Fitting a nanobody to the strands of a NUDIX hydrolase

How does a protein grip a set of strands where aromatic and aliphatic side chains lie among lysine, arginine and glutamine? It must cover the oily groups without leaving the polar ones short of partners. This site belongs to a NUDIX hydrolase from Plesiomonas, and our binder is a nanobody. The structures and effects described here are model predictions, and none has been tested by experiment.

Target sequence: MTHIPSLSSLHSRFNLTLPATHPTMPWRGGAQAAVLIPLVNRPEPTLLLTQRALHLRHHPGQIAFPGGRAEAQDRSPICTALREAQEETGLPPANAEIWGCLPTLSTVSGYQVTPVVALIEPPFTLSADHNEVAGIFEIPLAVLMNPHHYQALRFWRKHKLHTVYAISVQKKFIWGATAAIMRNLMLQIA

Starting nanobody: QVQLQESGGGLVQAGGSLRLSCAASGRTLIILIMGWFRQAPGKEREFVAAISWIIDSTNYADSVKGRFTISRDNAKNTVYLQMNSLKPEDTAVYYCAAIVITEDLESKLYWGQGTQVTVSS

Predicted starting complex, target first:
């Protein structure tokens, strides 16, 4: 059984570790994206994630944090993350207390993805957008906090050594950017 | 352009065994992980087992540990699932899955068409 400090202690640890860099330019859309990293305040804290619908042609069944591309009305990565989470899952922004950001990730297509960490206060009611999402699920934070759950998969391509992280939890398999973000959160609050 | 071809499904009595195979084909394949998922009628597709193509690592769902064994033949780009001590609750369509690195360095999940496994009591 993995010991997990209280959410108050985890919040303090999050703030004491080197802060994530924030964009130096105005948040305007285009090649910018954000995801919400929702820490749910339950007696055993959890992390909320989505699974892409299995009937979709691209990336069916892939596990991801709620999120998407910045749009013209978004004033910050926080706005993008909260808007996308509400659209995909029905999570009300009022239930979210923003802690801050993790380091940005660059996608191969040139997008900069800002992970926005938030404490989510129950009660809330979720409603999946079934056009895009097969399901919404929560994993125990304790699973994320065990470093032995992450596998580092290294490969050579284009003269560089690349790493893709993977983790299995319950009945799900998570890899790529989602697993990397999970690992970065673990490191931030460890 | 990755294609996954499953084989080895069928009907078997409880307590019996089956061996599933899945061959991956495509240009410039860099496979990171191959594995198996299953879906019973009216249920969500669930993870069964996965094997790393790069490191010596396997993962199993709790419901199949000790009964199923995943293995690989890197030369044939083929993953196998040896299913022993089969139970009626193992009845499902079994899907091969592969995480492959594209030429753009993006990791993508590919699915096979599925093969039916039916376990009679």
């Amino acid at each position: 059984m993995t010991h997990i400090p209280s959410l108050s202690s985890l919040h303090s640890r999050f703030n004491l570790t080197l802060p994530a860099t924030h964009p130096t330019m105005p948040w305007r859309g285009g090649a910018q994206a954000a995801v919400l990293i929702p820490l749910v305040n339950r007696p055993e804290p959890t992390l909320l994630l989505t699974q892409r619908a299995l009937h979709l042609r691209h990336h069916p069944g892939q596990i991801a944090f709620p999120g998407g591309r910045a749009e013209a009305q978004d004033r910050s990565p926080i706005c993008t993350a909260l808007r996308e989470a509400q659209e995909e899952t029905g999570l009300p922004p009022a239930n979210a207390e923003i802690w801050g950001c993790l380091p940005t990730l660059s996608t191969v297509s040139g997008y900069q993805v800002t992970p926005v960490v938030a404490l989510i206060e129950p009660p809330f009611t979720l409603s999946a957008d079934h056009n895009e999402v097969a399901g919404i699920f929560e994993i125990p934070l304790a699973v994320l906090m065990n470093p032995h759950h992450y596998q580092a998969l290294r490969f050579w391509r284009k003269h560089k050594l690349h790493t893709v992280y993977a983790i299995s939890v319950q009945k799900k398999f998570i890899w790529g950017a989602t697993a990397a973000i999970m690992r970065n959160l673990m490191l931030q609050i460890a | 352009q990755v294609q996954l071809q499953e084989s080895g499904g069928g009907l078997v009595q409880a307590g019996g065994s089956l061996r599933l195979s899945c061959a991956a084909s495509g240009r410039t394949l860099i496979i990171l992980i191959m594995g198996w998922f299953r879906q019973a009628p009216g249920k969500e597709r669930e993870f069964v087992a996965a094997i790393s193509w790069i490191i010596d690592s396997t993962n199993y769902a709790d419901s199949v540990k000790g009964r199923f064994t995943i293995s690989r033949d890197n030369a044939k780009n083929t993953v196998y699932l040896q299913m022993n001590s089969l139970k009626p609750e193992d009845t499902a369509v079994y899907y091969c899955a592969a995480i492959v690195i594209t030429e753009d360095l993006e990791s993508k999940l590919y699915w096979g068409q599925g093969t039916q496994v039916t376990v009679s009591s």

Numbering runs sequentially along each chain, without an antibody scheme. Each candidate changes the parent, the best nanobody so far, and is compared with it.

We begin with L32Y, I54M, I99N and I101K. Nanobody Leu32 rests on target Phe155 and Val164, Ile54 grazes Arg154 and Phe155, Ile99 lies against Phe173 and Trp175, and Ile101 meets Phe155 while its backbone hydrogen-bonds to Arg157. The set is predicted to destabilize the complex severely, and no reliable pose emerges. Putting polar groups against oily surfaces is a plausible cause, but no single change can be blamed.

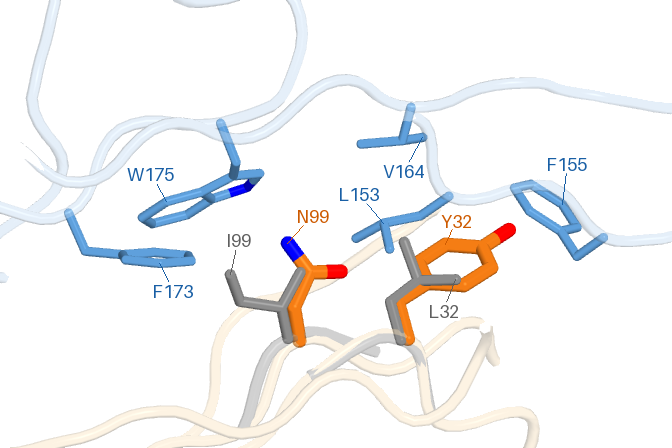
L32Y and I99N, laid onto the parent's pose near target Phe155, Val164, Phe173 and Trp175, with old side chains gray, new ones orange and target residues blue. Here and below, any dashes link polar atoms that lie close in one sampled model; some don't hold up in repeat predictions, and the text doesn't count them.

T28D alters a CDR1 threonine that only brushes the target's Arg157. The score is essentially unchanged, so the parent stays. Asp28 hydrogen-bonds to Arg157 through its backbone, a reminder that an added bond need not bring a net gain.

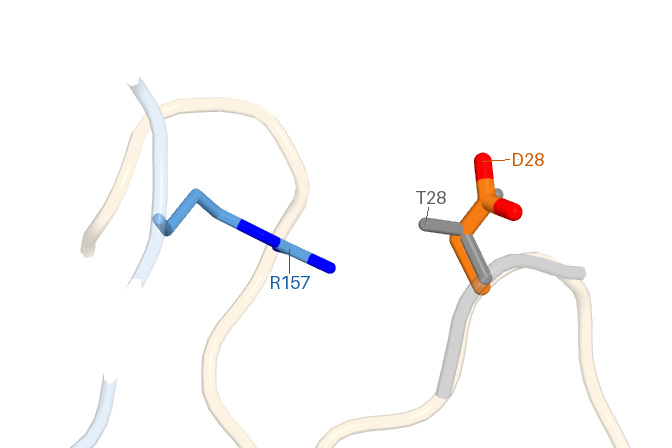
T28D beside target Arg157.

Now consider T28L, S52R, I55K and L105I. Thr28 lightly touches target Arg157 and Leu105 packs against it, while Ser52 skims Leu153 and Ile55 rests on it. This candidate is far inferior by the score, with no dependable placement. Two new positive charges near a leucine may be costly, though the changes are not separated.

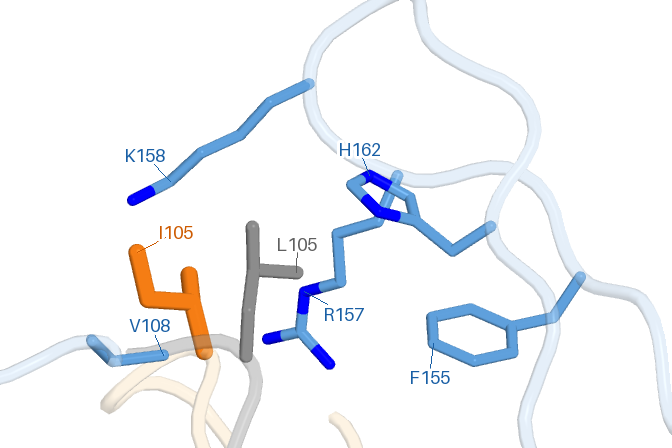
L105I, laid onto the parent's pose near target Phe155, Arg157 and Lys158.

In CDR2, S57L replaces a serine that hydrogen-bonds to target Gln151. The change is expected to hurt badly, and the binding geometry becomes uncertain. Leucine cannot hydrogen-bond through its side chain, which may matter in this polar corner.

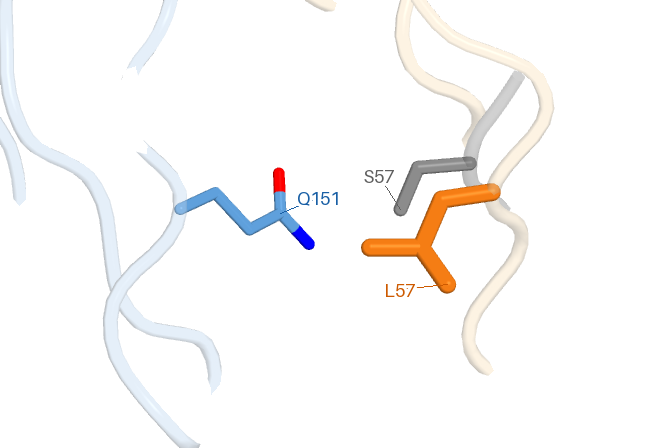
S57L next to target Gln151.

L105G removes the CDR3 side chain lying against target Arg157. It is predicted to stabilize the complex, and the candidate becomes the parent. Gly105 only skims Val108 and Arg157, but the backbone of nanobody Glu103 gains a hydrogen bond to Arg157. Glycine may let the loop settle more comfortably.

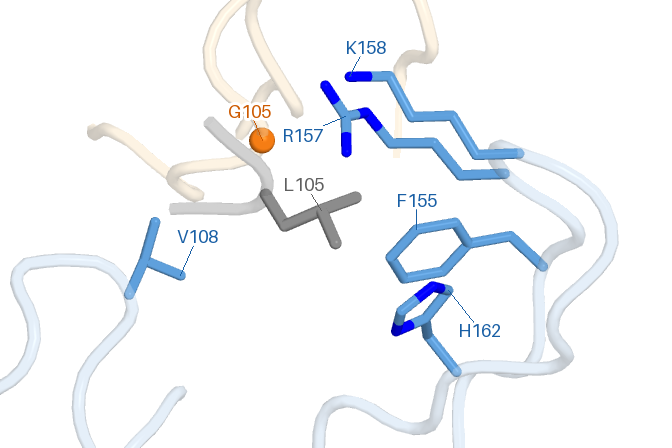
L105G among target Val108, Phe155 and Arg157.

Next door, D104P replaces an aspartate in slight contact with target Val108 and Arg157. The result is much inferior by the score and has no trustworthy pose. Such faint contacts explain little. Proline restricts the backbone and removes its amide hydrogen, which the loop may not tolerate here.

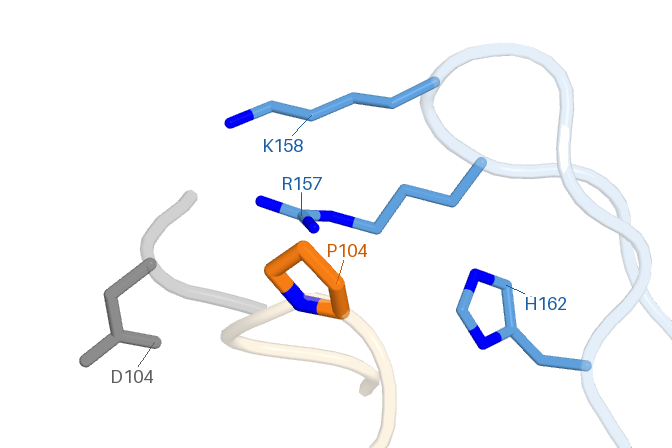
D104P, laid onto the parent's pose near target Arg157, Lys158 and His162.

I99F puts a ring where isoleucine meets target Phe173 and Trp175. It is predicted to destabilize the complex greatly, leaving the nanobody's position unresolved. Phenylalanine keeps the oily character, so shape is the likely problem.

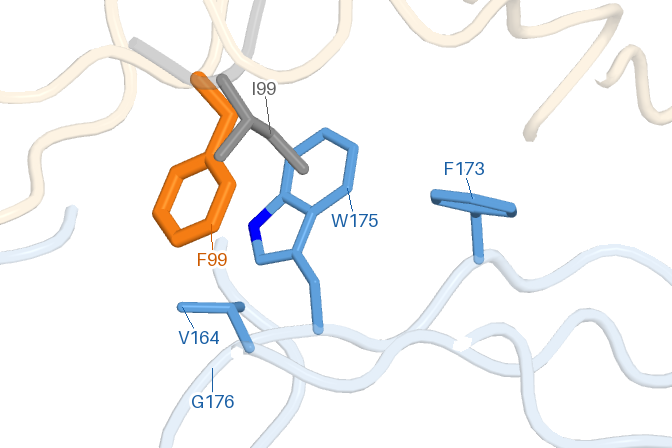
I99F with target Val164, Phe173 and Trp175.

Another candidate combines L32P, E103H, E106D and L109M. Leu32 covers target Phe155 and Val164, Glu103 makes its backbone bond to Arg157, Glu106 leans on Val108, and Leu109 lies on Trp175. Together they are expected to hurt greatly, and no convincing complex forms in the model. Proline could distort CDR1, but the other changes may contribute.

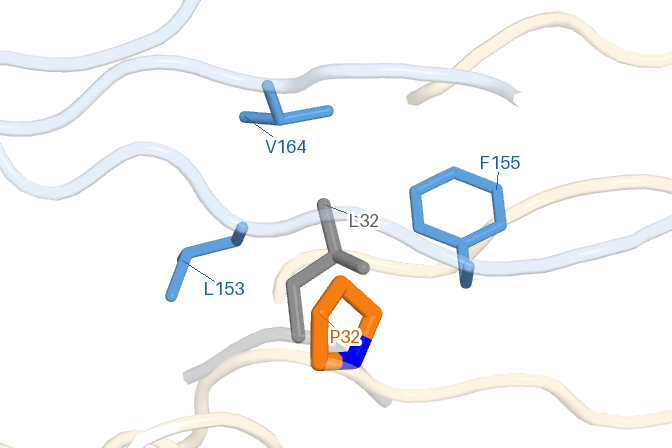
L32P near target Leu153, Phe155 and Val164.

S52N enlarges a serine at the fringe of target Gln151 and Leu153. By the score it is far inferior, and its pose is unreliable. Since asparagine is also polar, the result suggests limited room or exacting hydrogen-bond geometry.

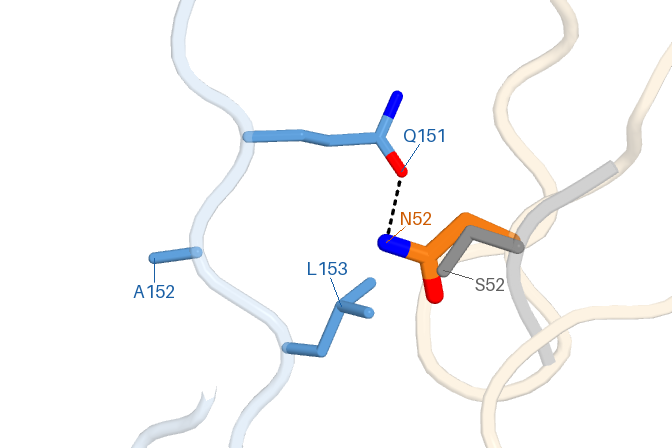
S52N beside target Gln151, Ala152 and Leu153.

Take I99A, T102A, G105L and L109M together. Ile99 contacts target Phe173 and Trp175, Thr102 grazes Arg157, Gly105 grazes Val108 and Arg157, and Leu109 rests on Trp175. The combination is expected to hurt, so the parent stays. Ala99 keeps Trp175 but loses Phe173, and Ala102 still brushes Arg157. Leu105 packs against Val108, Arg157 and Lys158, Met109 reaches Gln62 as well as Trp175, and nanobody Phe37 gains Phe173. Shrinking residue 99 and giving up the glycine may outweigh these additions.

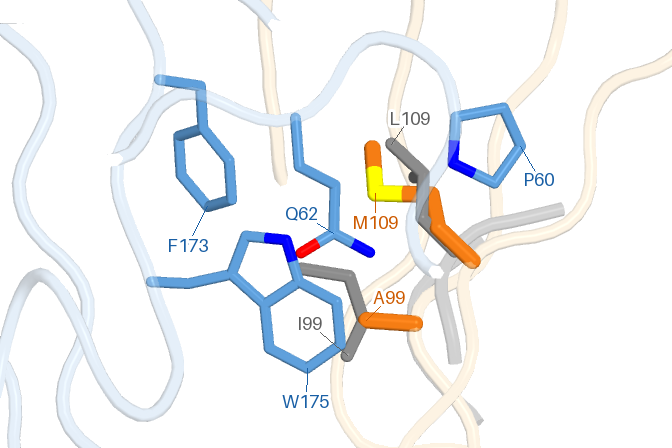
L109M and I99A near target Gln62, Phe173 and Trp175.

I101T changes the isoleucine that covers target Phe155. A large destabilization of the complex is predicted, with no settled pose. Threonine is similarly branched but smaller and polar, so it probably covers the ring poorly.

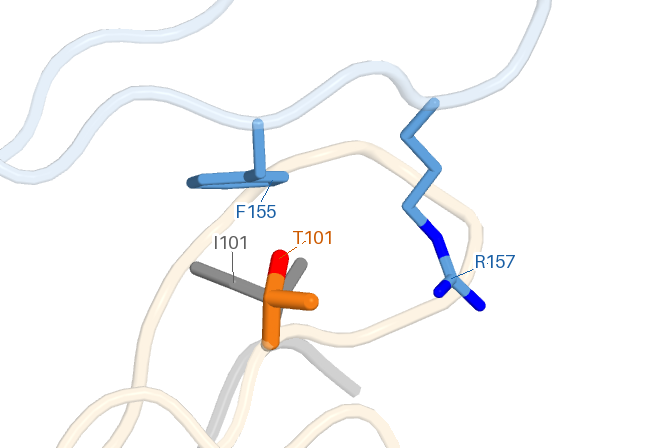
I101T with target Phe155 and Arg157.

The next set is L32Y, N59G, E106Q and S107E. Leu32 sits on target Phe155 and Val164, Asn59 touches and hydrogen-bonds to Ser168, Glu106 meets Val108, and Ser107 meets Trp175. It is markedly inferior by the score, and the model cannot place it securely. Crowding at 32, a lost hydrogen bond and a charge beside tryptophan are all possible causes.

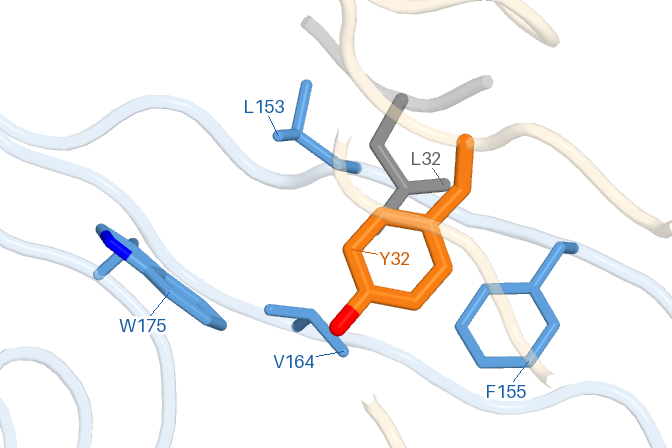
L32Y among target Leu153, Phe155, Val164 and Trp175.

L109M now appears alone, replacing the leucine on target Trp175. It is predicted to stabilize the complex substantially, and this candidate becomes the parent. Met109 keeps the Trp175 contact, while framework Phe37 of the nanobody comes to rest on Phe173. The flexible, unbranched methionine may allow a closer fit against both rings. The changes accompanying it earlier apparently masked its benefit.

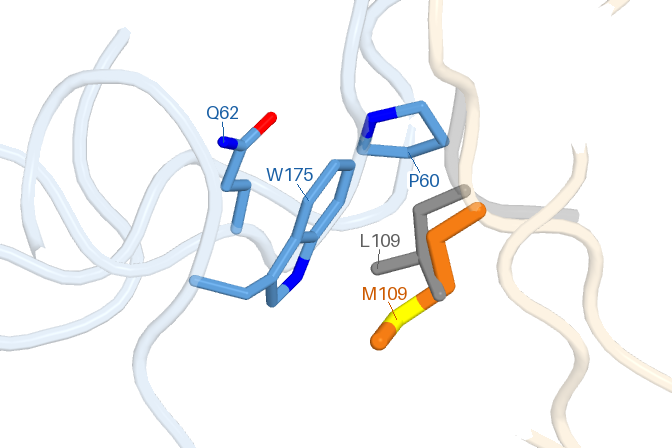
L109M near target Pro60, Gln62 and Trp175.

Then come I30G, I33L, I54S and G105Y. Ile30 brushes target Phe155 and Trp156, Ile33 packs against Leu153 and Phe173, Ile54 against Leu153 and Arg154, and Gly105 skims Val108 and Arg157. The set is expected to hurt considerably. Leu33 keeps both partners, but Gly30 has no lasting contact, Ser54 merely grazes Arg154, and Tyr105 merely grazes Arg157. Although nanobody Ser107 gains Trp175, its Arg45, Ile55 and Asn59 lose their respective holds on Leu54, Leu153 and Gln151. This widespread loosening may explain the result.

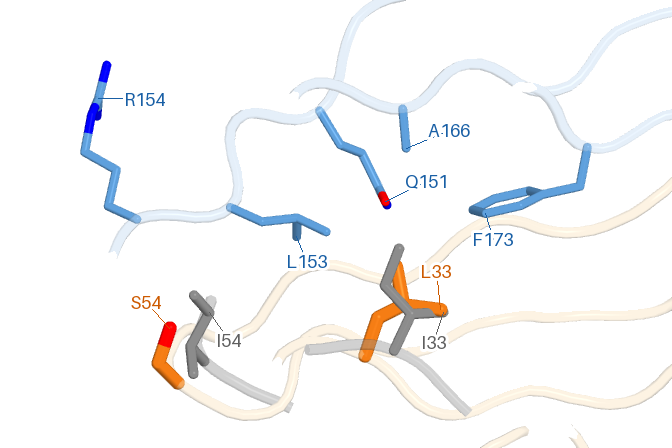
I33L and I54S near target Leu153, Arg154 and Phe173.

Consider I54R, S57R, D104S and S107P. Ile54 lies on target Leu153 and Arg154, while the others make light contacts: Ser57 with Gln151, Asp104 with Val108 and Arg157, and Ser107 with His59 and Trp175. The candidate is superior by the score, and all four changes pass into the parent. Arg57 packs against Gln151 and hydrogen-bonds to the backbone of His148, and Pro107 sits on Val164 and Trp175. Arg54 only brushes Arg154 and Trp156, as Ser104 does Arg157.

Elsewhere on the nanobody, Leu32 gains target Leu153, Met109 gains Phe173 and Ser52 hydrogen-bonds to Gln151, while Arg45, Ala50 and Ile55 lose their packing. The new polar bonds and fuller coverage of the oily patch probably compensate, but no one change can take the credit.

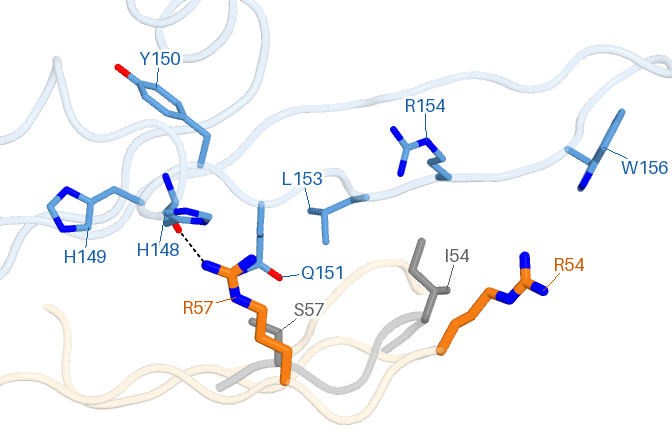
S57R and I54R near target His148, Gln151, Leu153, Arg154 and Trp156.

S52L replaces the serine now hydrogen-bonded to target Gln151. It is predicted to destabilize the complex strongly and is dropped. Leu52 packs against Gln151 without the bond, and nanobody Met109 gains Gln62, but Arg57 loses both His148 and Gln151, and Leu32 loses Val164. As with asparagine, a larger residue here seems to spoil the fit.

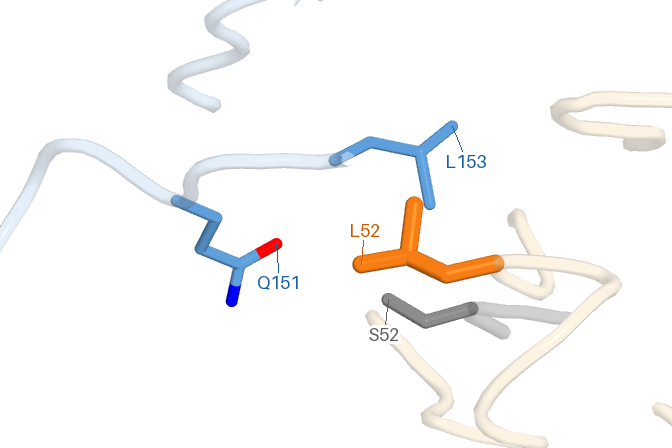
S52L beside target Gln151 and Leu153.

The best design carries I54R, S57R, D104S, L105G, S107P and L109M. It is far superior to the start by the score, and its interface is predicted with confidence.

Final nanobody: QVQLQESGGGLVQAGGSLRLSCAASGRTLIILIMGWFRQAPGKEREFVAAISWRIDRTNYADSVKGRFTISRDNAKNTVYLQMNSLKPEDTAVYYCAAIVITESGEPKMYWGQGTQVTVSS

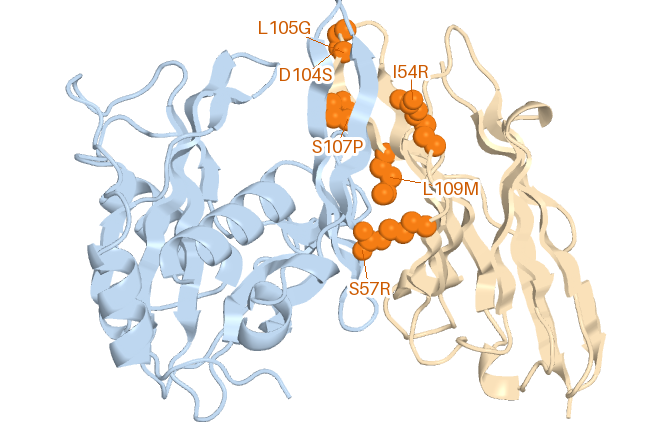
The whole final complex, with the target pale blue, the nanobody pale orange and side chains that differ from the start as orange spheres.

The predictions favor close-fitting nonpolar cover for the target's Leu153, Phe155, Val164, Phe173 and Trp175. Nanobody Leu32, Ile33, Phe37, Phe47, Ile99, Ile101, Pro107 and Met109 provide it, with single changes supporting isoleucine at 99 and 101 and methionine at 109. Around this patch, the favored design uses a small serine at 52 and polar Arg57 and Asn59 to engage target Gln151 and the His148 backbone. Glycine at 105 accompanies a backbone bond to target Arg157. Framework Glu44 and Glu46, never varied, form salt bridges with target Lys172 and Lys171.

The same predictions argue against enlarging nanobody residue 52, and against leucine at 57, phenylalanine at 99, threonine at 101 and proline at 104. On this surface, they favor matching shape and polarity over simply adding bulk.